# Reading a nanobody interface, change by change

A tryptophan sits on a helix of our target, a bacterial DUF1508 domain-containing protein. It is the only tryptophan in the site we will look at, which also takes in nonpolar helix neighbours and loops with backbone available for hydrogen bonding.

Here is the target: MTVGREVLSEEQASPNYRVRLVRWRRTGEESWEVIDANSRVAVATGLSHREEALRIVRGWERLSQRIPGGLEGHIVPH

And here is the starting nanobody: DVQLVESGGGLVQAGGSLRVSCAASGRGISRMTMGWFRQAPGKEREFVAAILMVVGSTYYADSVKGRFTISRDSAKNTVYLQMNSLKPEDTAVYYCAATPRFSKDGYYRESFYSYWGQGTQVTVSS

The two are predicted to dock like this:
Amino acid sequence: MTVGREVLSEEQASPNYRVRLVRWRRTGEESWEVIDANSRVAVATGLSHREEALRIVRGWERLSQRIPGGLEGHIVPH
Amino acid sequence: DVQLVESGGGLVQAGGSLRVSCAASGRGISRMTMGWFRQAPGKEREFVAAILMVVGSTYYADSVKGRFTISRDSAKNTVYLQMNSLKPEDTAVYYCAATPRFSKDGYYRESFYSYWGQGTQVTVSS
């Protein structure tokens, strides 16, 4: 049995990013995550507040508008 | 591909100051978490400081808080580590590292970083 986390909420925060709140079963701790909407990989994790996640999303979206989904996208480890 | 080149290391007296730099080249530097690690002879590499390039948030190891400052020049894709009040215990090779993600629980771990520079030697004499 692996210690899991529960997704408490998730929303599309921008064209390329979702934000979600998770709760870790082992500790009961909650944290916000930024998800790359295309790859579905969590690209920012452990954030204490929704506003931290949104600030990151806004910054990363601003960079993406030059090349949407292109060369400045996240490199997702296989 | 991403390349990181550190510079600015040298010999400095205890109590002195030194600034090291990391010039990054490649795609996506603006989206990265950039960090400094250091390794003293015979010791494991340890976390020093990190910065999330997109928003400028900074993070420090307890041993350097109040003495070291990490900063960025986003236009030049360069990260700096200003080291003040240096102690002989700060003697180490300082490495720049980068990764295209962020984690508040991961930024201090070596395994979180995908790209590494060659290091620059900082020596603090007593």

Numbering runs sequentially along each chain, with no antibody scheme. Every structure, gain, loss and tie here was computed rather than measured.

At the start, the binder's CDR1 laid S30 against target L63, while R31 rested on the tryptophan, W60, and hydrogen-bonded to target Y17 and S64. In CDR2, L52, V54 and V55 covered the target helix between R55 and W60. CDR3, from P100 to K104, ran along the target's V43–L47 loop and also reached its H74 and E52.

A script made each set of changes on the best binder so far, which we will call the baseline.

## 1. V54I + F102A

With V54I + F102A, predicted binding was sharply reduced. Binder V54 had rested on target G59 and W60, while F102 lay against A44 and L47 and paired its backbone with V43 and T45. This design could not be placed reliably. Losing the ring was a plausible cause, though the larger isoleucine may have contributed.

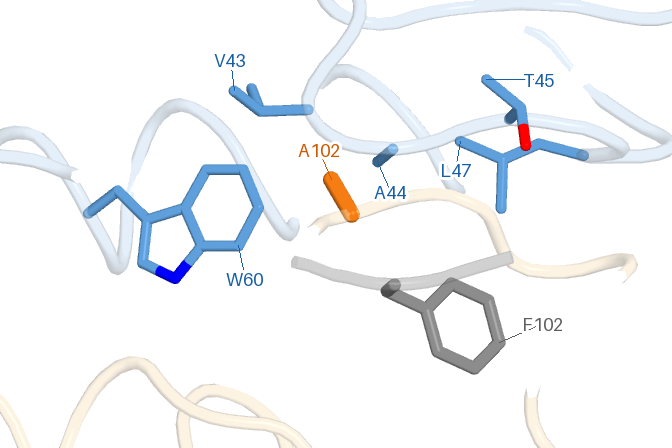
F102A laid onto the baseline pose, with the old side chain gray, the new one orange, and target V43, A44, T45, L47 and W60 blue. Only one of the repeated predictions is pictured each time, with dashes for its possible hydrogen bonds; the discussion ignores those that don't recur across predictions.

## 2. R31K + P100K

R31K + P100K underperformed in silico. Binder K31 still reached target W60, L63 and S64, but lost the hydrogen bonds to Y17 and W60. K100 gave up proline's backbone bond to target H74 and found no lasting partner. Lysine has neither arginine's forked tip nor proline's rigidity, and either difference could have mattered.

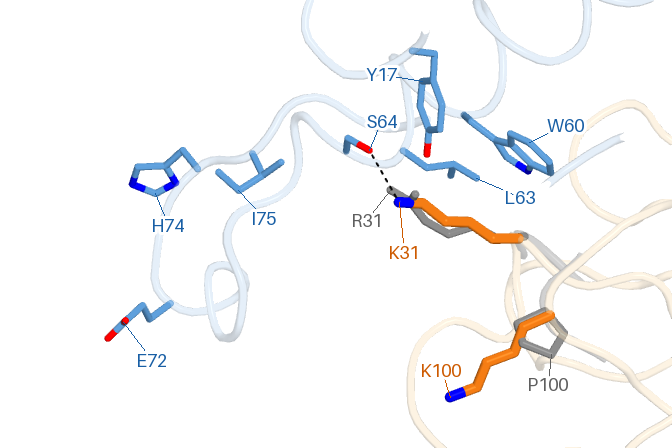
R31K + P100K with target Y17, W60, L63, S64, E72, H74 and I75.

## 3. L52T + P100G

Computed binding went far down with L52T + P100G. Binder L52 had touched target I56, and P100 had bonded to H74, but no dependable arrangement emerged for their replacements. Threonine offers less nonpolar surface and glycine loosens a loop, so both were suspects.

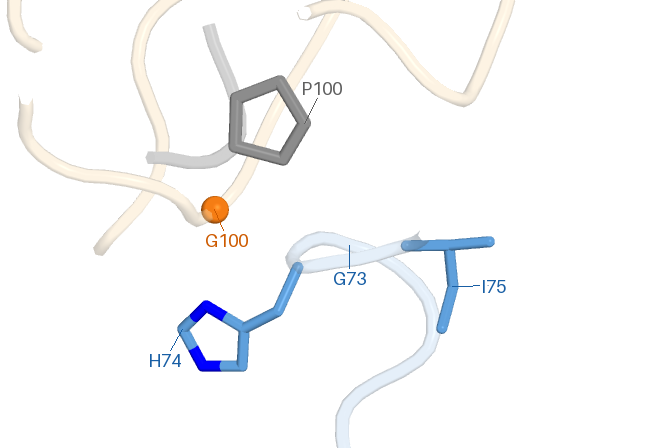
P100G beside target G73, H74 and I75.

## 4. F102L

On its own, F102L was predicted to be strongly deleterious. The binder's phenylalanine had fitted against target A44 and L47; with leucine, the position of the whole nanobody became uncertain. Hydrophobicity alone seemed insufficient, which suggested that the ring's particular size and shape mattered.

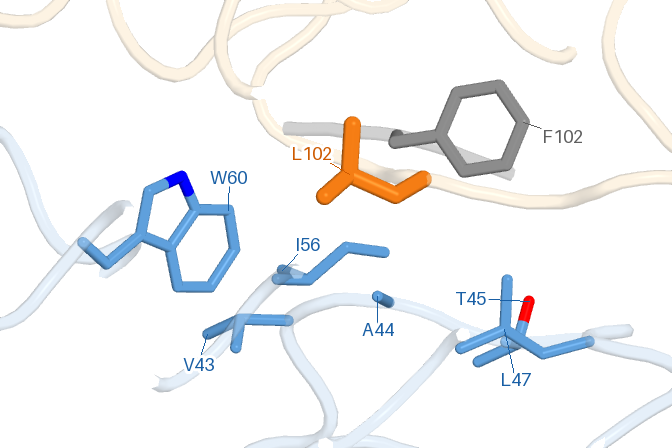
F102L among target V43, A44, T45, L47, I56 and W60.

## 5. R101F + D105E

R101F + D105E improved predicted binding and became the baseline. Binder R101 had leaned on target V43, and F101 added V76 and P77, nonpolar company well suited to a ring. D105 had only grazed target G46, whereas E105 sat near the like-charged target E29.

Elsewhere, binder R27 picked up target I75, and K104 picked up L47. The phenylalanine offered the likelier explanation, but neither change was tested alone.

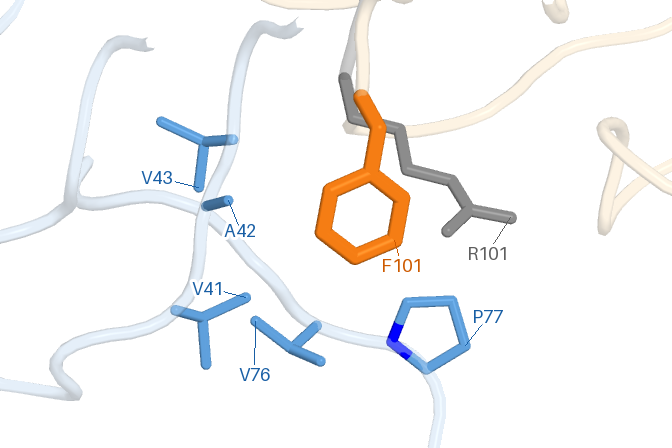
R101F with target V41, A42, V43, V76 and P77.

## 6. F102K

F102K was predicted to be very harmful. Where the binder's ring had met target A44 and L47, there was now a flexible, charged chain, and no trustworthy complex resulted. Lysine presumably could not reproduce the ring's fit on that nonpolar patch.

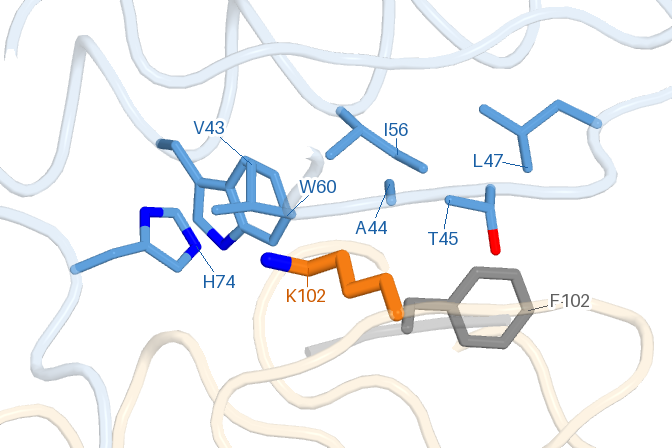
F102K laid onto the baseline pose, with target V43, A44, T45, L47, I56, W60 and H74.

## 7. S30T + P100L

Predicted binding was reduced by S30T + P100L. Binder T30 touched target L63 just as serine had. In this baseline P100 lay against target I75 and P77, and leucine kept only I75. Binder R31 also lost its backbone bond to W60 and its contact with G73, while K104 left L47, hinting at a disturbance across both loops.

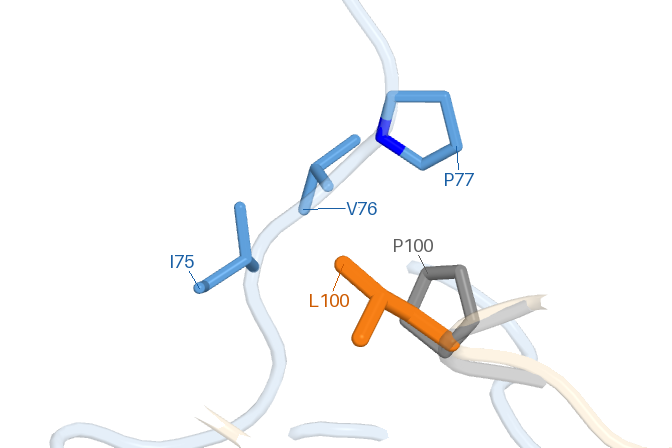
P100L next to target I75, V76 and P77.

## 8. S103D

S103D sent computed binding steeply down. The binder's serine had hydrogen-bonded to target T45, whereas aspartate merely brushed T45 and G46. A new backbone bond from binder F102 to T45 did not compensate. A larger, charged group may have fitted poorly so close to the target loop.

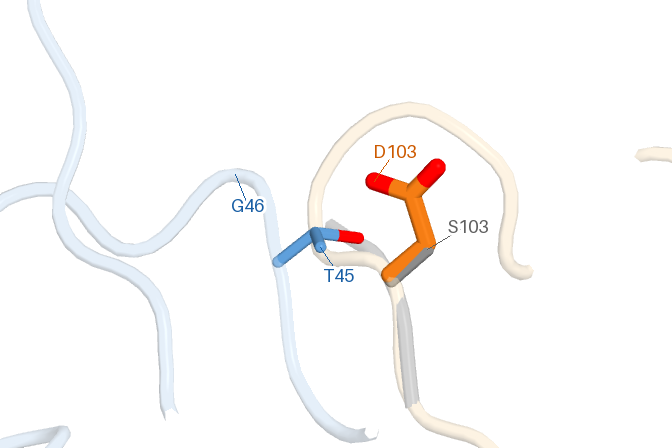
S103D beside target T45 and G46.

## 9. S30G + R31P

S30G + R31P underperformed badly in silico. Binder G30 left target L63, and P31, only skimming I75, surrendered arginine's hydrogen bonds to target Y17, W60, S64 and E72. The nanobody shifted, bringing its M32 onto W60. Proline cannot donate hydrogen bonds, a likely part of the problem, though both changes could have reshaped CDR1.

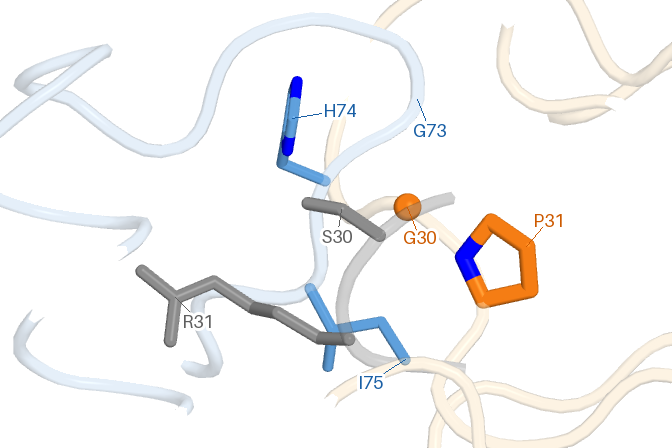
S30G + R31P with target G73, H74 and I75, the old binder laid onto the new pose.

## 10. R31N + V55D

Predicted binding was greatly reduced with R31N + V55D. The shorter binder N31 held on to target W60 and touched Q65, but no longer bonded to Y17, S64 or E72. Binder D55 traded valine's contact with target I56 for a salt bridge to target R55, and the nanobody moved. The new charge pair apparently could not repay those losses.

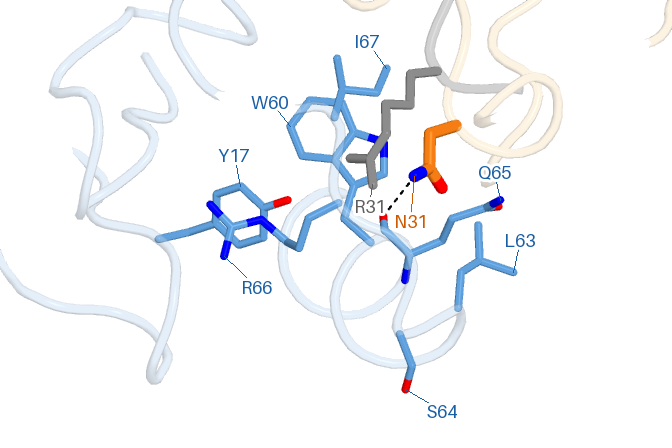
R31N among target Y17, W60, L63, S64, Q65, R66 and I67.

## 11. S103N

S103N was predicted to be highly deleterious. Yet the binder's asparagine hydrogen-bonded to target T45, as serine had, so the contacts did not explain the drop. Taken with S103D, it suggested that serine's small size or exact geometry counted here.

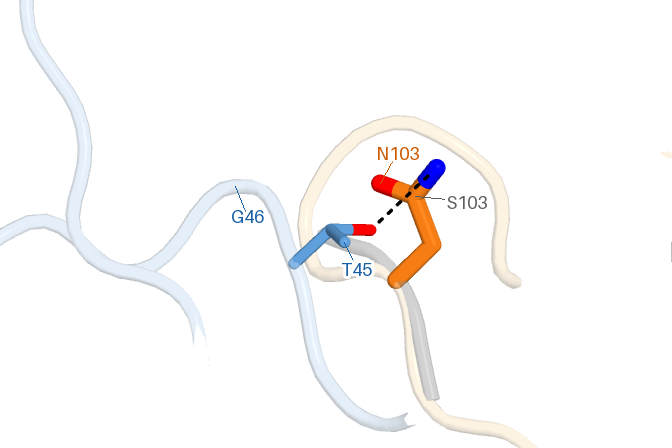
S103N beside target T45 and G46.

## 12. G28R

G28R outperformed the baseline in silico and was carried forward alongside R101F + D105E. Both glycine and arginine made only glancing contact with target E72, leaving the gain without a clear structural cause. Longer-range attraction to that glutamate was one possibility, and a less flexible CDR1 another.

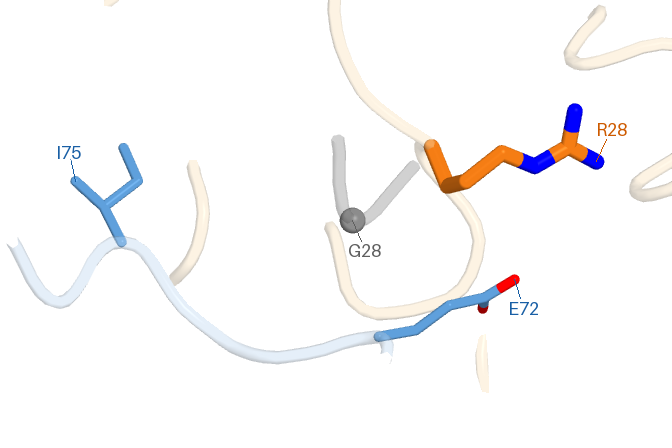
G28R near target E72 and I75.

## 13. V55I + F102W

Computed binding went down with V55I + F102W. Binder I55 kept valine's contacts with target R55 and I56. W102 preserved the backbone pairing and the contact with target A44 but lost L47, and binder K104 lost its salt bridge to E52. The bigger ring may have sat less well, although its effect was not isolated.

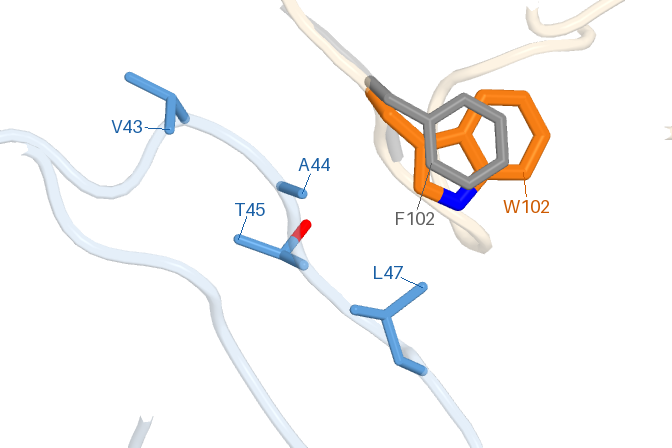
F102W with target V43, A44, T45 and L47.

## 14. V55S + F101L

Together, V55S + F101L were predicted to be severely harmful. Binder S55 no longer held target R55 or I56. L101 retained target V43, the ring's only steady partner in this baseline, and both it and P100 gained P77. That pointed toward lost nonpolar cover on the helix, without clearing F101L.

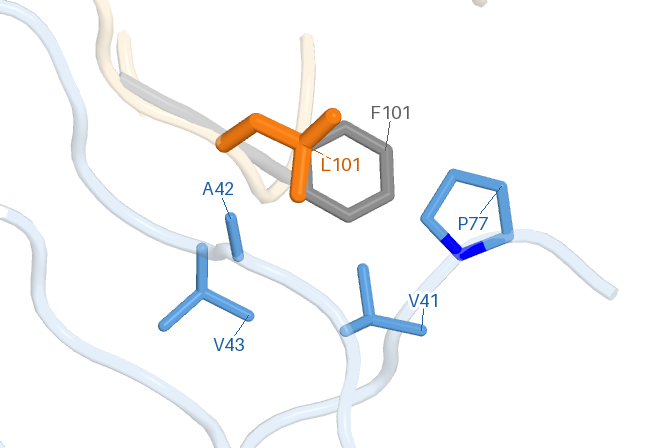
F101L with target V41, A42, V43 and P77.

## 15. S30R

S30R left predicted binding essentially unchanged, and the baseline kept its serine. Either binder residue rested against target L63, but arginine also approached the positively charged target R66. The longer chain seemed to be tolerated while finding nothing useful to add.

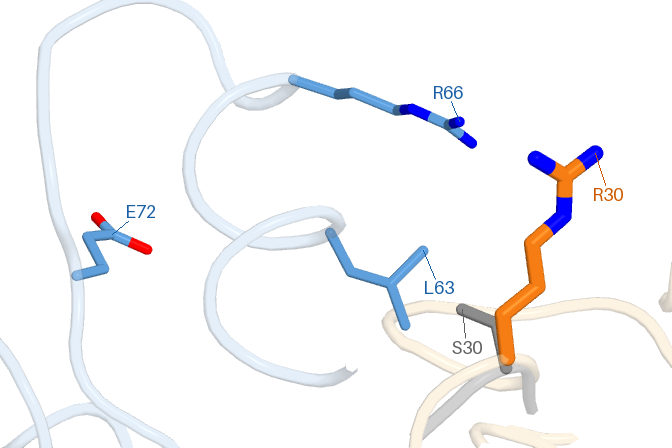
S30R near target L63, R66 and E72.

## 16. V54F + Y115M

V54F + Y115M underperformed by a wide margin in silico. Binder F54 added target L63 to valine's G59 and W60, and binder R31 and F101 gained H74 and V41, respectively. However, R31 lost its backbone bond to W60, and binder V55 left target R55.

The ring may have crowded its neighbours. Binder position 115 had no stable target contact either way, but could have affected the nanobody's own structure.

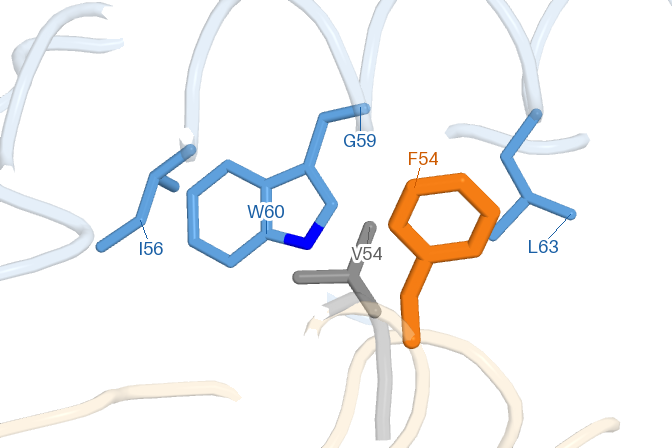
V54F against target I56, G59, W60 and L63.

## 17. S30W + S57D

S30W + S57D was predicted to be deleterious. Binder W30 stayed on target L63, and D57 formed a salt bridge with target R55 where serine had had no regular partner. Meanwhile, binder R31 lost L63 and its hydrogen bonds to Y17 and S64, which probably outweighed the new bridge.

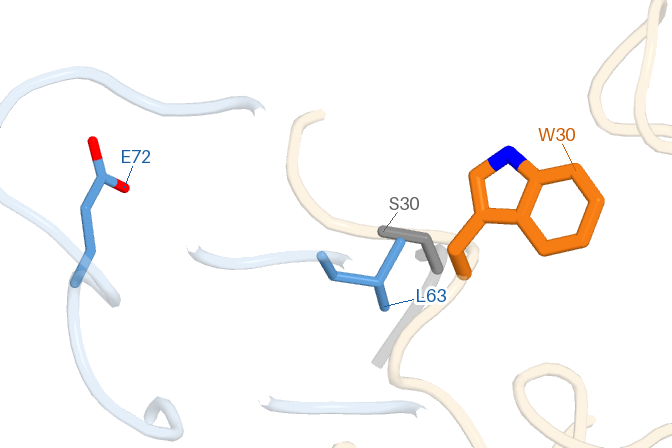
S30W beside target L63 and E72.

## 18. K104R

K104R was predicted to be about neutral and was not kept. The binder's arginine preserved the backbone pairing with target T45 and the contact with G46, but dropped the salt bridge to E52. That bridge therefore looked dispensable, at least while the position stayed positive.

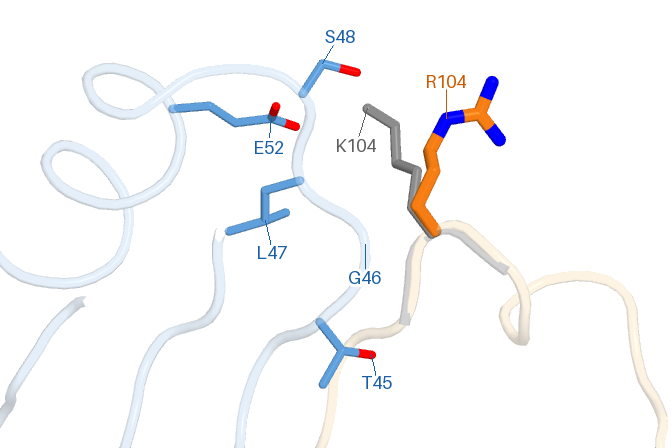
K104R with target T45, G46, L47, S48 and E52.

## What this target wants

The best design carried G28R + R101F + D105E. Its predicted binding was greatly improved over the start, and its interface was modelled with confidence.

Here is its sequence: DVQLVESGGGLVQAGGSLRVSCAASGRRISRMTMGWFRQAPGKEREFVAAILMVVGSTYYADSVKGRFTISRDSAKNTVYLQMNSLKPEDTAVYYCAATPFFSKEGYYRESFYSYWGQGTQVTVSS

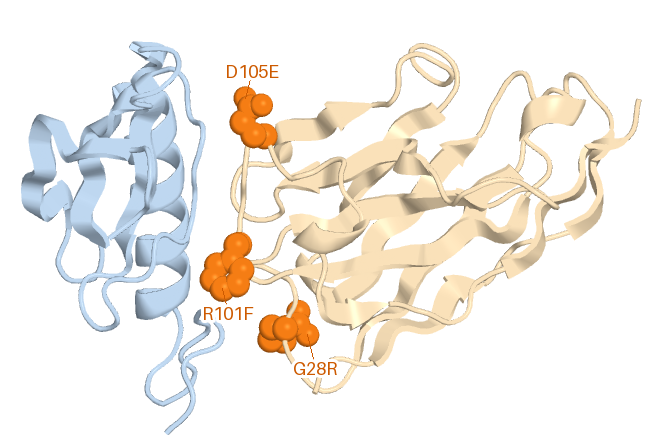
The whole final complex, with the target pale blue, the binder pale orange, and side chains that differ from the start as orange spheres.

So what should we take home? The predictions favored a CDR3 whose backbone paired with target V43 and T45, with phenylalanine at binder position 102 and a small serine at 103. Those preferences had the cleanest support, since single changes at either position cut computed binding heavily. Position 104 accepted lysine or arginine. Phenylalanine at 101, over target V43, was favored together with glutamate at 105. Every design that replaced P100 did worse, though each carried a second change.

On the target helix, the predictions favored binder R31, lying on W60 and bonding to Y17 and S64, along with modest nonpolar side chains at binder positions 52, 54 and 55. That evidence also came from paired changes. Nearby, arginine was predicted to be helpful at binder position 28 and harmless at 30.

The predictions argued against resizing the side chains at 102 and 103, disturbing R31's hydrogen bonds, or making position 55 polar. They also gave little reason to chase extra contacts at the expense of existing ones: both designs that gained a salt bridge to target R55 lost bonds at binder position 31, and both underperformed in silico.